Nanobody mutants against a TerB family protein

The target is a TerB family tellurite resistance protein from Bacteroidales, possibly a single domain of it: MNVIFNKQEKYAIVSVLIKIMEADGIIDPHEVEFLDRVLVDLNISEQEMEIIQEYDFGQDTAIIRQLSVEKLKIAKQLFTNMAESDGYSDPRELEIINTLGAL

The starting nanobody, numbered sequentially along its chain, is: DVQLQESGGGLVQAGGSLRLSCAASGSSIDGPYVGWWRQAPGKEREFVARIIRSAFIKLADSVKGRFTISIDSAENTLALQMNRLKPEDTAVYYCFAVGSSEYWGQGTQVTVSS

The predicted pose of the binder on its target:
């Protein structure tokens, strides 16, 4: 990727991905595998994971809404990939994506 | 295939402590997603705690500050340390893991008396 996310942007993206993964209370192995790949790609450390756990949906929303057009496109693709990782999109997962912005 | 076996449940007085263990066989316990769920009589199963990739720890709000989740790689076990137990913590506690499939243990009873 040619786009560089800052720390708060990375944290909000990972926070949203975890919320999507856990939205229906069912954890799919493909979702967990996808999250692992994103953590590596964004170079998220174990200490940073503790910070990310403190992010609530309001903080996530505020950060995501301020992304540039290019960054927002990439973030939305990541959210969609998480929601579709098992080949099925749950309505609760899609609602999170829609709430973050039909932006 | 993965087999999960819980242990460490029992009867304890309010304010006391218990340590639950979940032993894995057929695979490593430090897989991508491991945790604990509980079910009280007449209620739906509810989330207690989980670890993603041995790093992302989340606890339910009702147990935050009282419970601690950890992995013991040497014993190949997932642990739940439960402190300052309350009667509302009474439930069957289930170990849960996600790997190539979903795996659940058989459960261990925790009873907290007032």
């Amino acid at each position: 990727m040619n786009v560089i996310f800052n720390k708060q942007e990375k944290y909000a993206i990972v926070s949203v991905l975890i919320k999507i993964m856990e939205a229906d209370g069912i954890i799919d192995p493909h979702e967990v595998e996808f999250l692992d790949r994103v953590l590596v790609d964004l170079n998220i450390s174990e200490q940073e994971m503790e910070i990310i756990q403190e992010y609530d949906f309001g903080q996530d929303t505020a950060i995501i809404r301020q992304l540039s057009v290019e960054k927002l496109k990439i973030a939305k693709q990541l959210f969609t990939n998480m929601a579709e990782s098992d080949g099925y999109s749950d309505p609760r997962e899609l609602e999170i994506i829609n709430t973050l912005g039909a932006l | 295939d993965v087999q999960l076996q819980e242990s460490g449940g029992g009867l304890v007085q309010a304010g006391g402590s218990l340590r639950l263990s979940c032993a894995a066989s057929g695979s490593s316990i430090d897989g991508p997603y491991v945790g604990w769920w509980r079910q009280a009589p007449g209620k739906e199963r509810e989330f207690v705690a989980r670890i993603i990739r041995s790093a992302f720890i989340k606890l339910a709000d009702s147990v935050k500050g009282r419970f601690t989740i950890s992995i013991d790689s040497a014993e190949n076990t997932l642990a739940l340390q439960m402190n300052r137990l309350k009667p509302e913590d009474t439930a069957v506690y289930y170990c849960f893991a996600v790997g190539s499939s979903e795996y659940w243990g058989q459960g261990t009873q925790v009873t907290v008396s007032s």

All structures and binding effects here are computed, and none is measured.

Does F56->N give the target a stronger partner than the starting design?

Prediction: Yes, a far stronger one. The starting binder has no reliable placement, so the role of F56 in CDR2 is unknown. N56 hydrogen-bonds to the backbone of target M49 and rests against M49 and Q53. A small amide probably suits this helix because it can pair with the backbone as a phenyl ring cannot. This mutant becomes the incumbent, the best design so far and the parent of the next mutant.

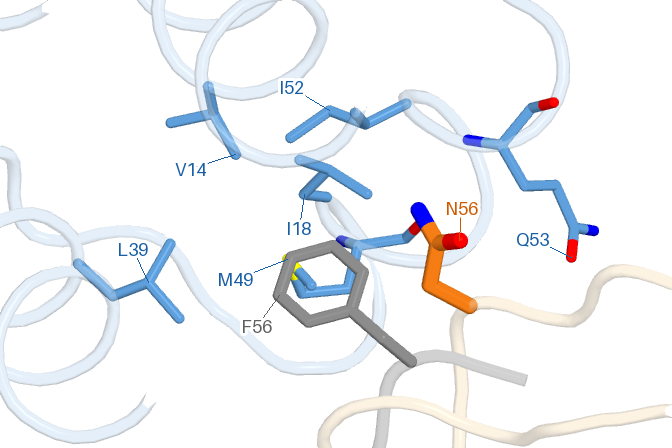
F56->N near target M49 and Q53, with the old side chain gray, the new one orange and target residues blue. Here and below, any dashes link polar atoms that lie close in one sampled model; the discussion ignores those that don't recur across predictions.

Does I52->V weaken or strengthen the binder's grip?

Prediction: It weakens it. In CDR2, the binder's I52 lies against target I18 and M49. Valine, one carbon shorter, keeps M49 but loses I18, which suggests that this hydrophobic patch needs isoleucine's reach.

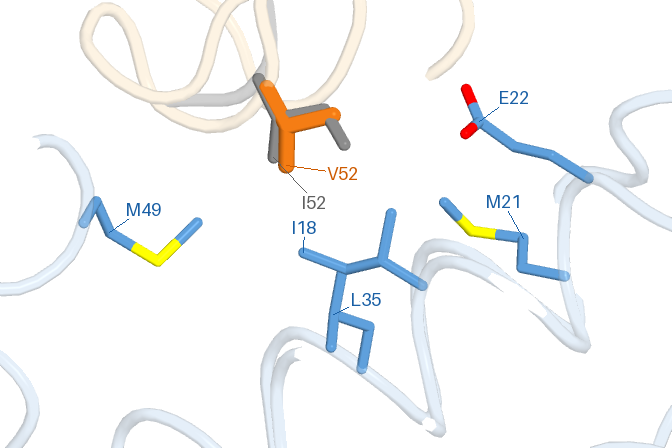
I52->V near target I18 and M49.

Should the E102->Q mutant bind worse than the incumbent?

Prediction: No, about the same. E102 in CDR3 only grazes target I27 and P29. The neutral amide of Q102 adds a hydrogen bond to the backbone of I27, in a target loop, but this brings no clear gain and the mutant is set aside.

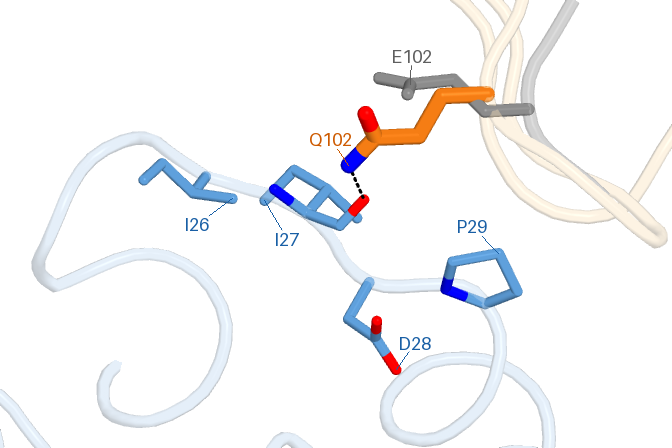
E102->Q near target I27 and P29.

Is the Y33->R mutant a stronger binder than the incumbent?

Prediction: No, far weaker. Y33 in CDR1 sits against target M21, E22 and I27 and hydrogen-bonds to E22. With arginine, the binder cannot be placed reliably. A positive charge might seem a good match for E22, but a flexible, charged chain is probably a poor substitute for a ring against methionine and isoleucine.

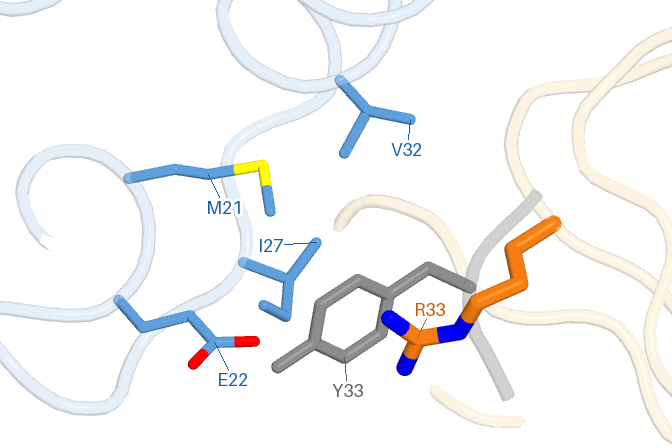
Y33->R near target M21, E22 and I27.

After Y33->M + S101->M, does the binder attach better than before?

Prediction: No, less well. M33 keeps contact with target M21 and I27 and reaches V32, but loses E22 and its hydrogen bond. In CDR3, S101 brushes target P29, while M101 has no lasting contact. The binder's I52 picks up target L35. Losing tyrosine is the likelier cost, though the two mutations are not separated.

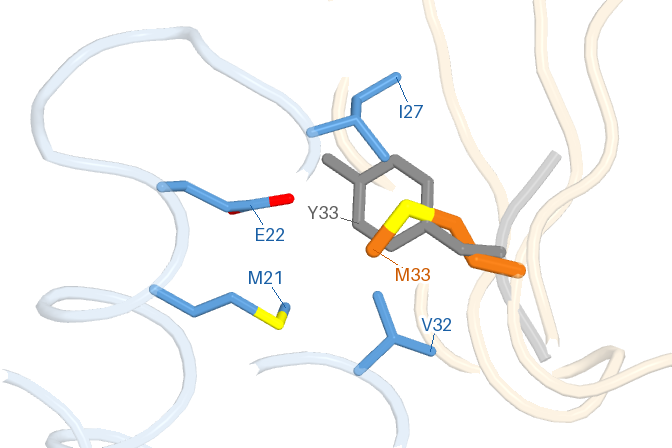
Y33->M near target M21, E22, I27 and V32.

How should P32->V + R50->Y rank against the incumbent in binding?

Prediction: Far below it. P32 in CDR1 leans on target V32, and R50 in CDR2 forms a salt bridge with target E22. The mutant has no dependable binding position. Tyrosine cannot supply the charge, and valine lacks proline's restraint on the loop, so either could be responsible.

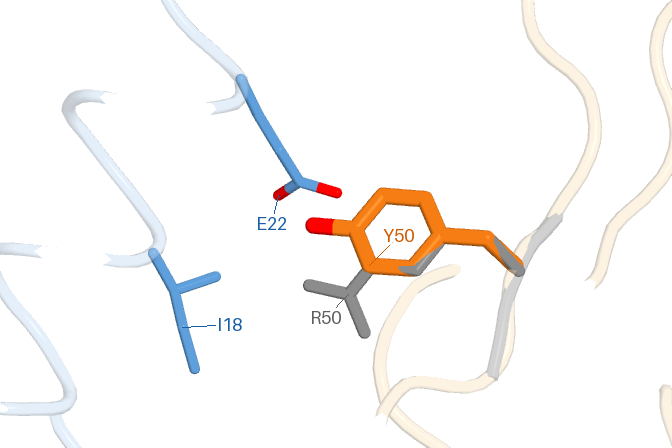
R50->Y near target I18 and E22, with the mutant laid onto the incumbent's pose.

Does Y33->F + A55->L + I57->F + V98->A give the target a stronger partner?

Prediction: No, a far weaker one, with no convincing placement. Phenylalanine removes the hydroxyl that lets Y33 bond to target E22. In CDR2, larger side chains replace A55, which touches target E46, and I57, whose backbone bonds to target Q53. Alanine trims V98 in CDR3, which rests on target I27, P29 and V32. Crowding and lost contact are both plausible causes.

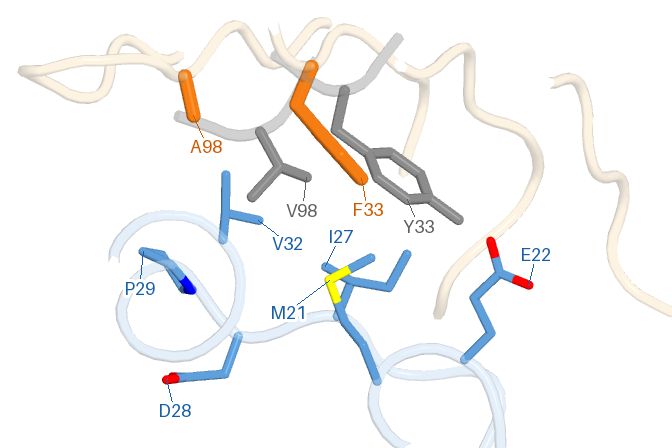
Y33->F + V98->A near target M21, E22, I27, P29 and V32.

Does R53->I + V98->H loosen or tighten the binder's hold?

Prediction: It loosens it greatly, leaving the arrangement uncertain. R53 in CDR2 forms a salt bridge with target D36 and lies along L39 and M49, and isoleucine gives up its charge and length. Histidine puts a larger, polar ring where V98 meets the nonpolar target I27, P29 and V32. Either change could do the damage.

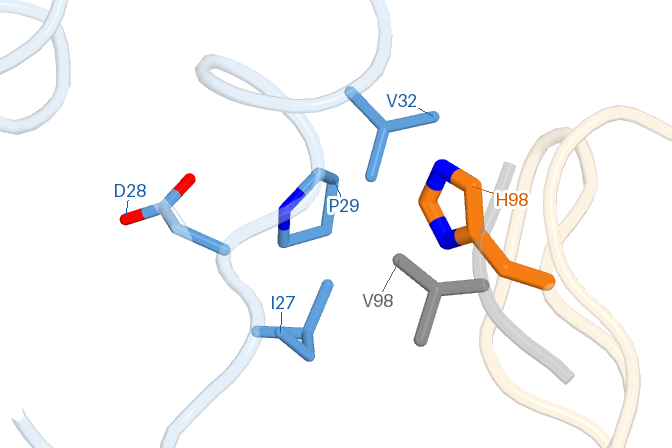
V98->H near target I27, P29 and V32.

Should the R53->N + S101->N mutant bind worse than the incumbent?

Prediction: No, about the same. N53 gives up the salt bridge and only skims target D36, L39, E46 and M49, while N101 brushes target P29 as serine does. The bridge therefore seems dispensable here. This points toward H98, or isoleucine in particular at position 53, as the trouble in the previous mutant. The incumbent stays.

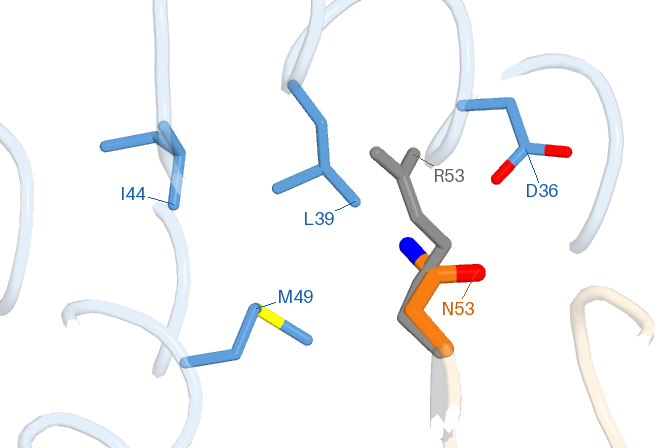
R53->N near target D36, L39 and M49.

Is the Y33->G + S54->W + I57->Y + G99->S mutant a stronger binder than the incumbent?

Prediction: No, far weaker, and its position is unresolved. Glycine removes the ring that meets target M21, E22 and I27. Bulky aromatics replace S54 in CDR2, which grazes target E46, and I57 beside target Q53. G99 in CDR3 has only faint contact with target P29. Losing Y33 fits the earlier setbacks, but no mutation is isolated.

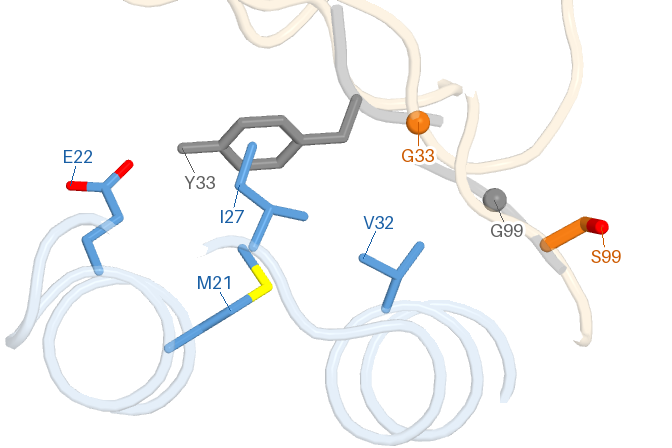
Y33->G + G99->S near target M21, E22, I27 and V32.

After P32->Y + R50->Y, does the binder attach better than before?

Prediction: No, much less well, with no trustworthy placement. A large ring replaces the proline touching target V32, and the salt bridge to target E22 is again removed. R50->Y is common to both mutants of this pair of positions, which casts suspicion on it, but both also lose P32.

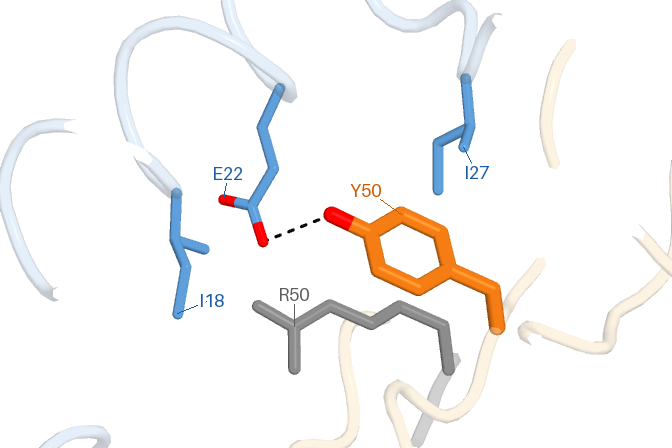
R50->Y near target I18, E22 and I27.

How should S54->G + E102->Q rank against the incumbent in binding?

Prediction: Above it. G54 drops serine's faint contact with target E46. Q102 hydrogen-bonds to the backbone of target I27 and now also rests against P29. Since E102->Q alone makes no clear difference, the gain probably needs G54, by itself or with Q102. Glycine may let CDR2 turn more easily, though the contacts do not show this. Both mutations carry forward in the new incumbent.

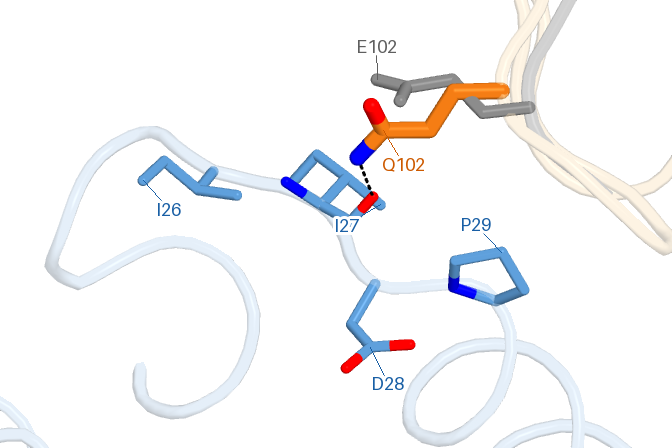
E102->Q near target I27, D28 and P29.

Does S100->R give the target a stronger partner?

Prediction: No, an equivalent one. Serine and arginine at this CDR3 position both just brush target P29. The added charge finds no partner despite the target's many acidic residues, and S100 is retained.

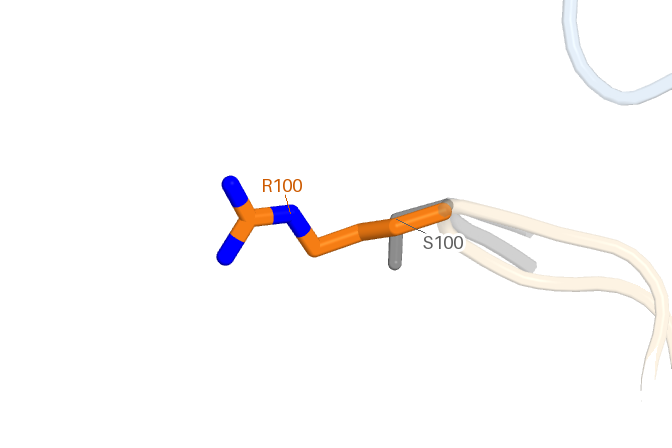
S100->R, with no target residue close enough to be drawn.

Does D30->N + G31->F + F96->D + G99->S weaken or strengthen the grip?

Prediction: It strengthens it. Positions 30 and 31 in CDR1 and 96 in CDR3 have no lasting target contact before or after. S99 lightly touches target V32 and E33 as well as the P29 that glycine grazes.

The larger shifts are elsewhere. The binder's P32 gains target D36, and its framework W37 gains target I27. Y33 loses target M21 and E22, hydrogen bond included. The binder appears to settle differently, perhaps through altered loop shapes, but no single mutation can take the credit. All four carry forward in the new incumbent.

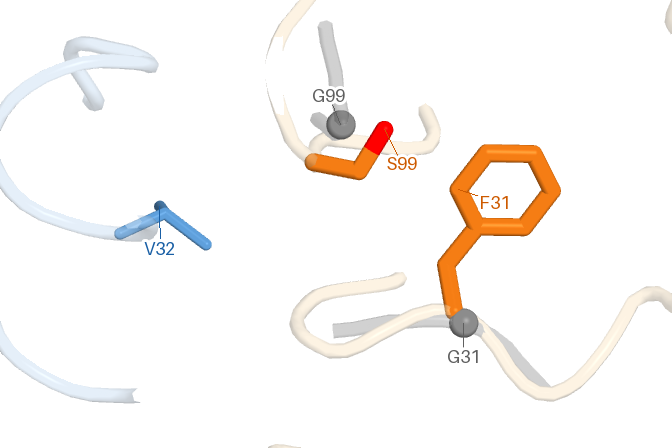
G31->F + G99->S with target V32.

Should the R50->I + R53->K + A55->E + S101->T mutant bind worse than the incumbent?

Prediction: Yes, far worse, with no reliable placement. I50 cannot form the salt bridge to target E22. A55 now nestles against target E46, M49 and E50, where glutamate would risk both crowding and repulsion. The other changes look milder, since K53 keeps a positive charge for target D36 and S101 only grazes target P29. Their separate effects are unknown.

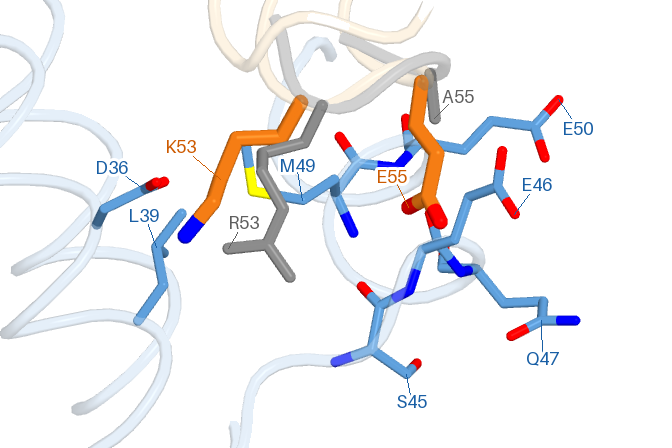
R53->K + A55->E near target D36, E46, M49 and E50, with the mutant laid onto the incumbent's pose.

Is the R50->V + Q102->L mutant a stronger binder than the incumbent?

Prediction: No, far weaker, and its position is again uncertain. Valine removes the charge paired with target E22. Leucine replaces a glutamine that, in this incumbent, only skims target I27 and P29. The lost salt bridge is the likelier cause, since every replacement of R50 accompanies a large drop, although none is tested alone.

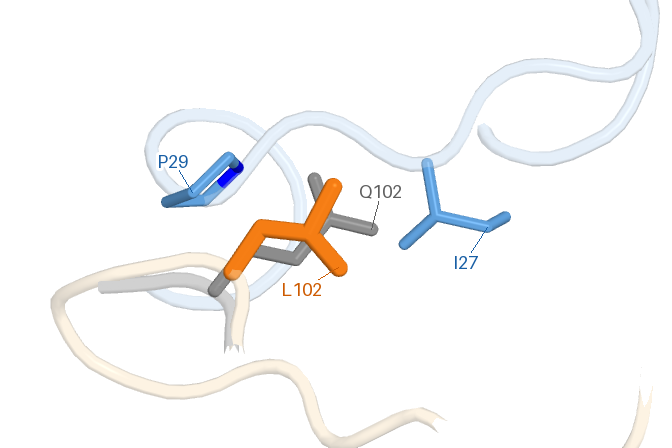
Q102->L near target I27 and P29, with the mutant laid onto the incumbent's pose.

After Y33->Q, does the binder attach better than before?

Prediction: No, less well. Y33 rests on target I27, whereas Q33 moves to target V32, and the binder's P32 loses its own contact with V32. The binder's I52 gains target L35 and R53 bonds to the backbone of target D36, without making up the loss. Tyrosine is preferred even without its hydrogen bond to target E22, which suggests that the ring's fit matters in itself.

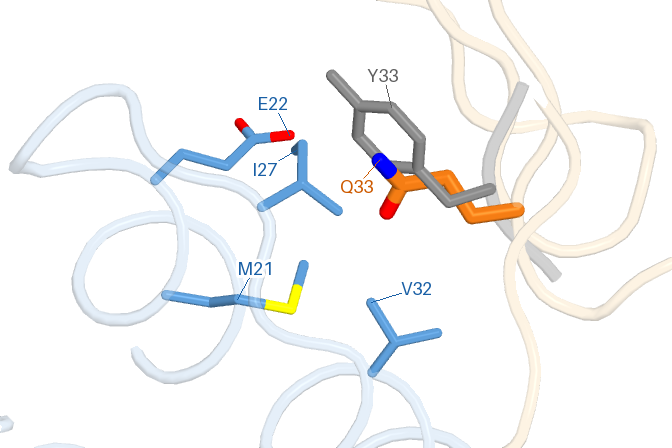
Y33->Q near target I27 and V32.

The best design overall carries D30->N + G31->F + S54->G + F56->N + F96->D + G99->S + E102->Q. It is predicted to bind far better than the starting design, with a confidently modelled interface: DVQLQESGGGLVQAGGSLRLSCAASGSSINFPYVGWWRQAPGKEREFVARIIRGANIKLADSVKGRFTISIDSAENTLALQMNRLKPEDTAVYYCDAVSSSQYWGQGTQVTVSS

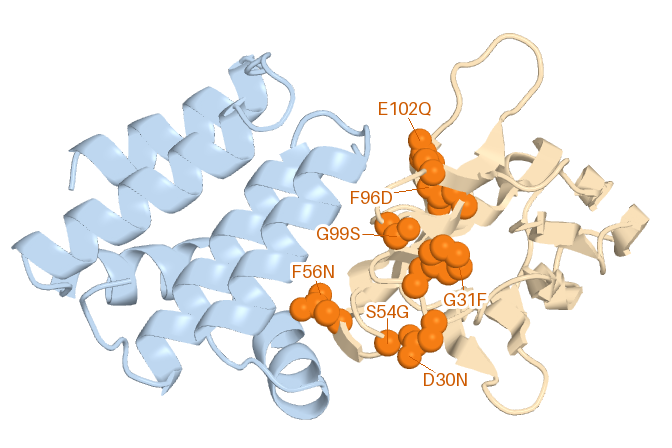
The final complex, with the target pale blue, the binder pale orange and side chains that differ from the start as orange spheres.

For this target, the predictions favor a CDR2 fitted closely to the helices. The clearest gain comes from a small amide at binder position 56, bonding to the backbone of target M49. Around it, the binder's I52 spans target I18 and M49, the small A55 fits against target E46, M49 and E50, and the backbone of I57 bonds to target Q53. Positive charges at binder positions 50 and 58 pair with target E22. The binder's R53 pairs with target D36, although asparagine appears tolerated there.

The predictions also favor ring-shaped or nonpolar side chains around target I27, P29 and V32, supplied by the binder's P32, Y33, W37 and V98. Binder positions 100 to 102 accept several polar substitutions with little change.

The clearest things to avoid are shortening the binder's I52 and replacing Y33. On the less direct evidence of combined mutations, the predictions also disfavor removing the charge at binder position 50, replacing P32 or V98, and adding bulk at 55 or 57 or negative charge at 55.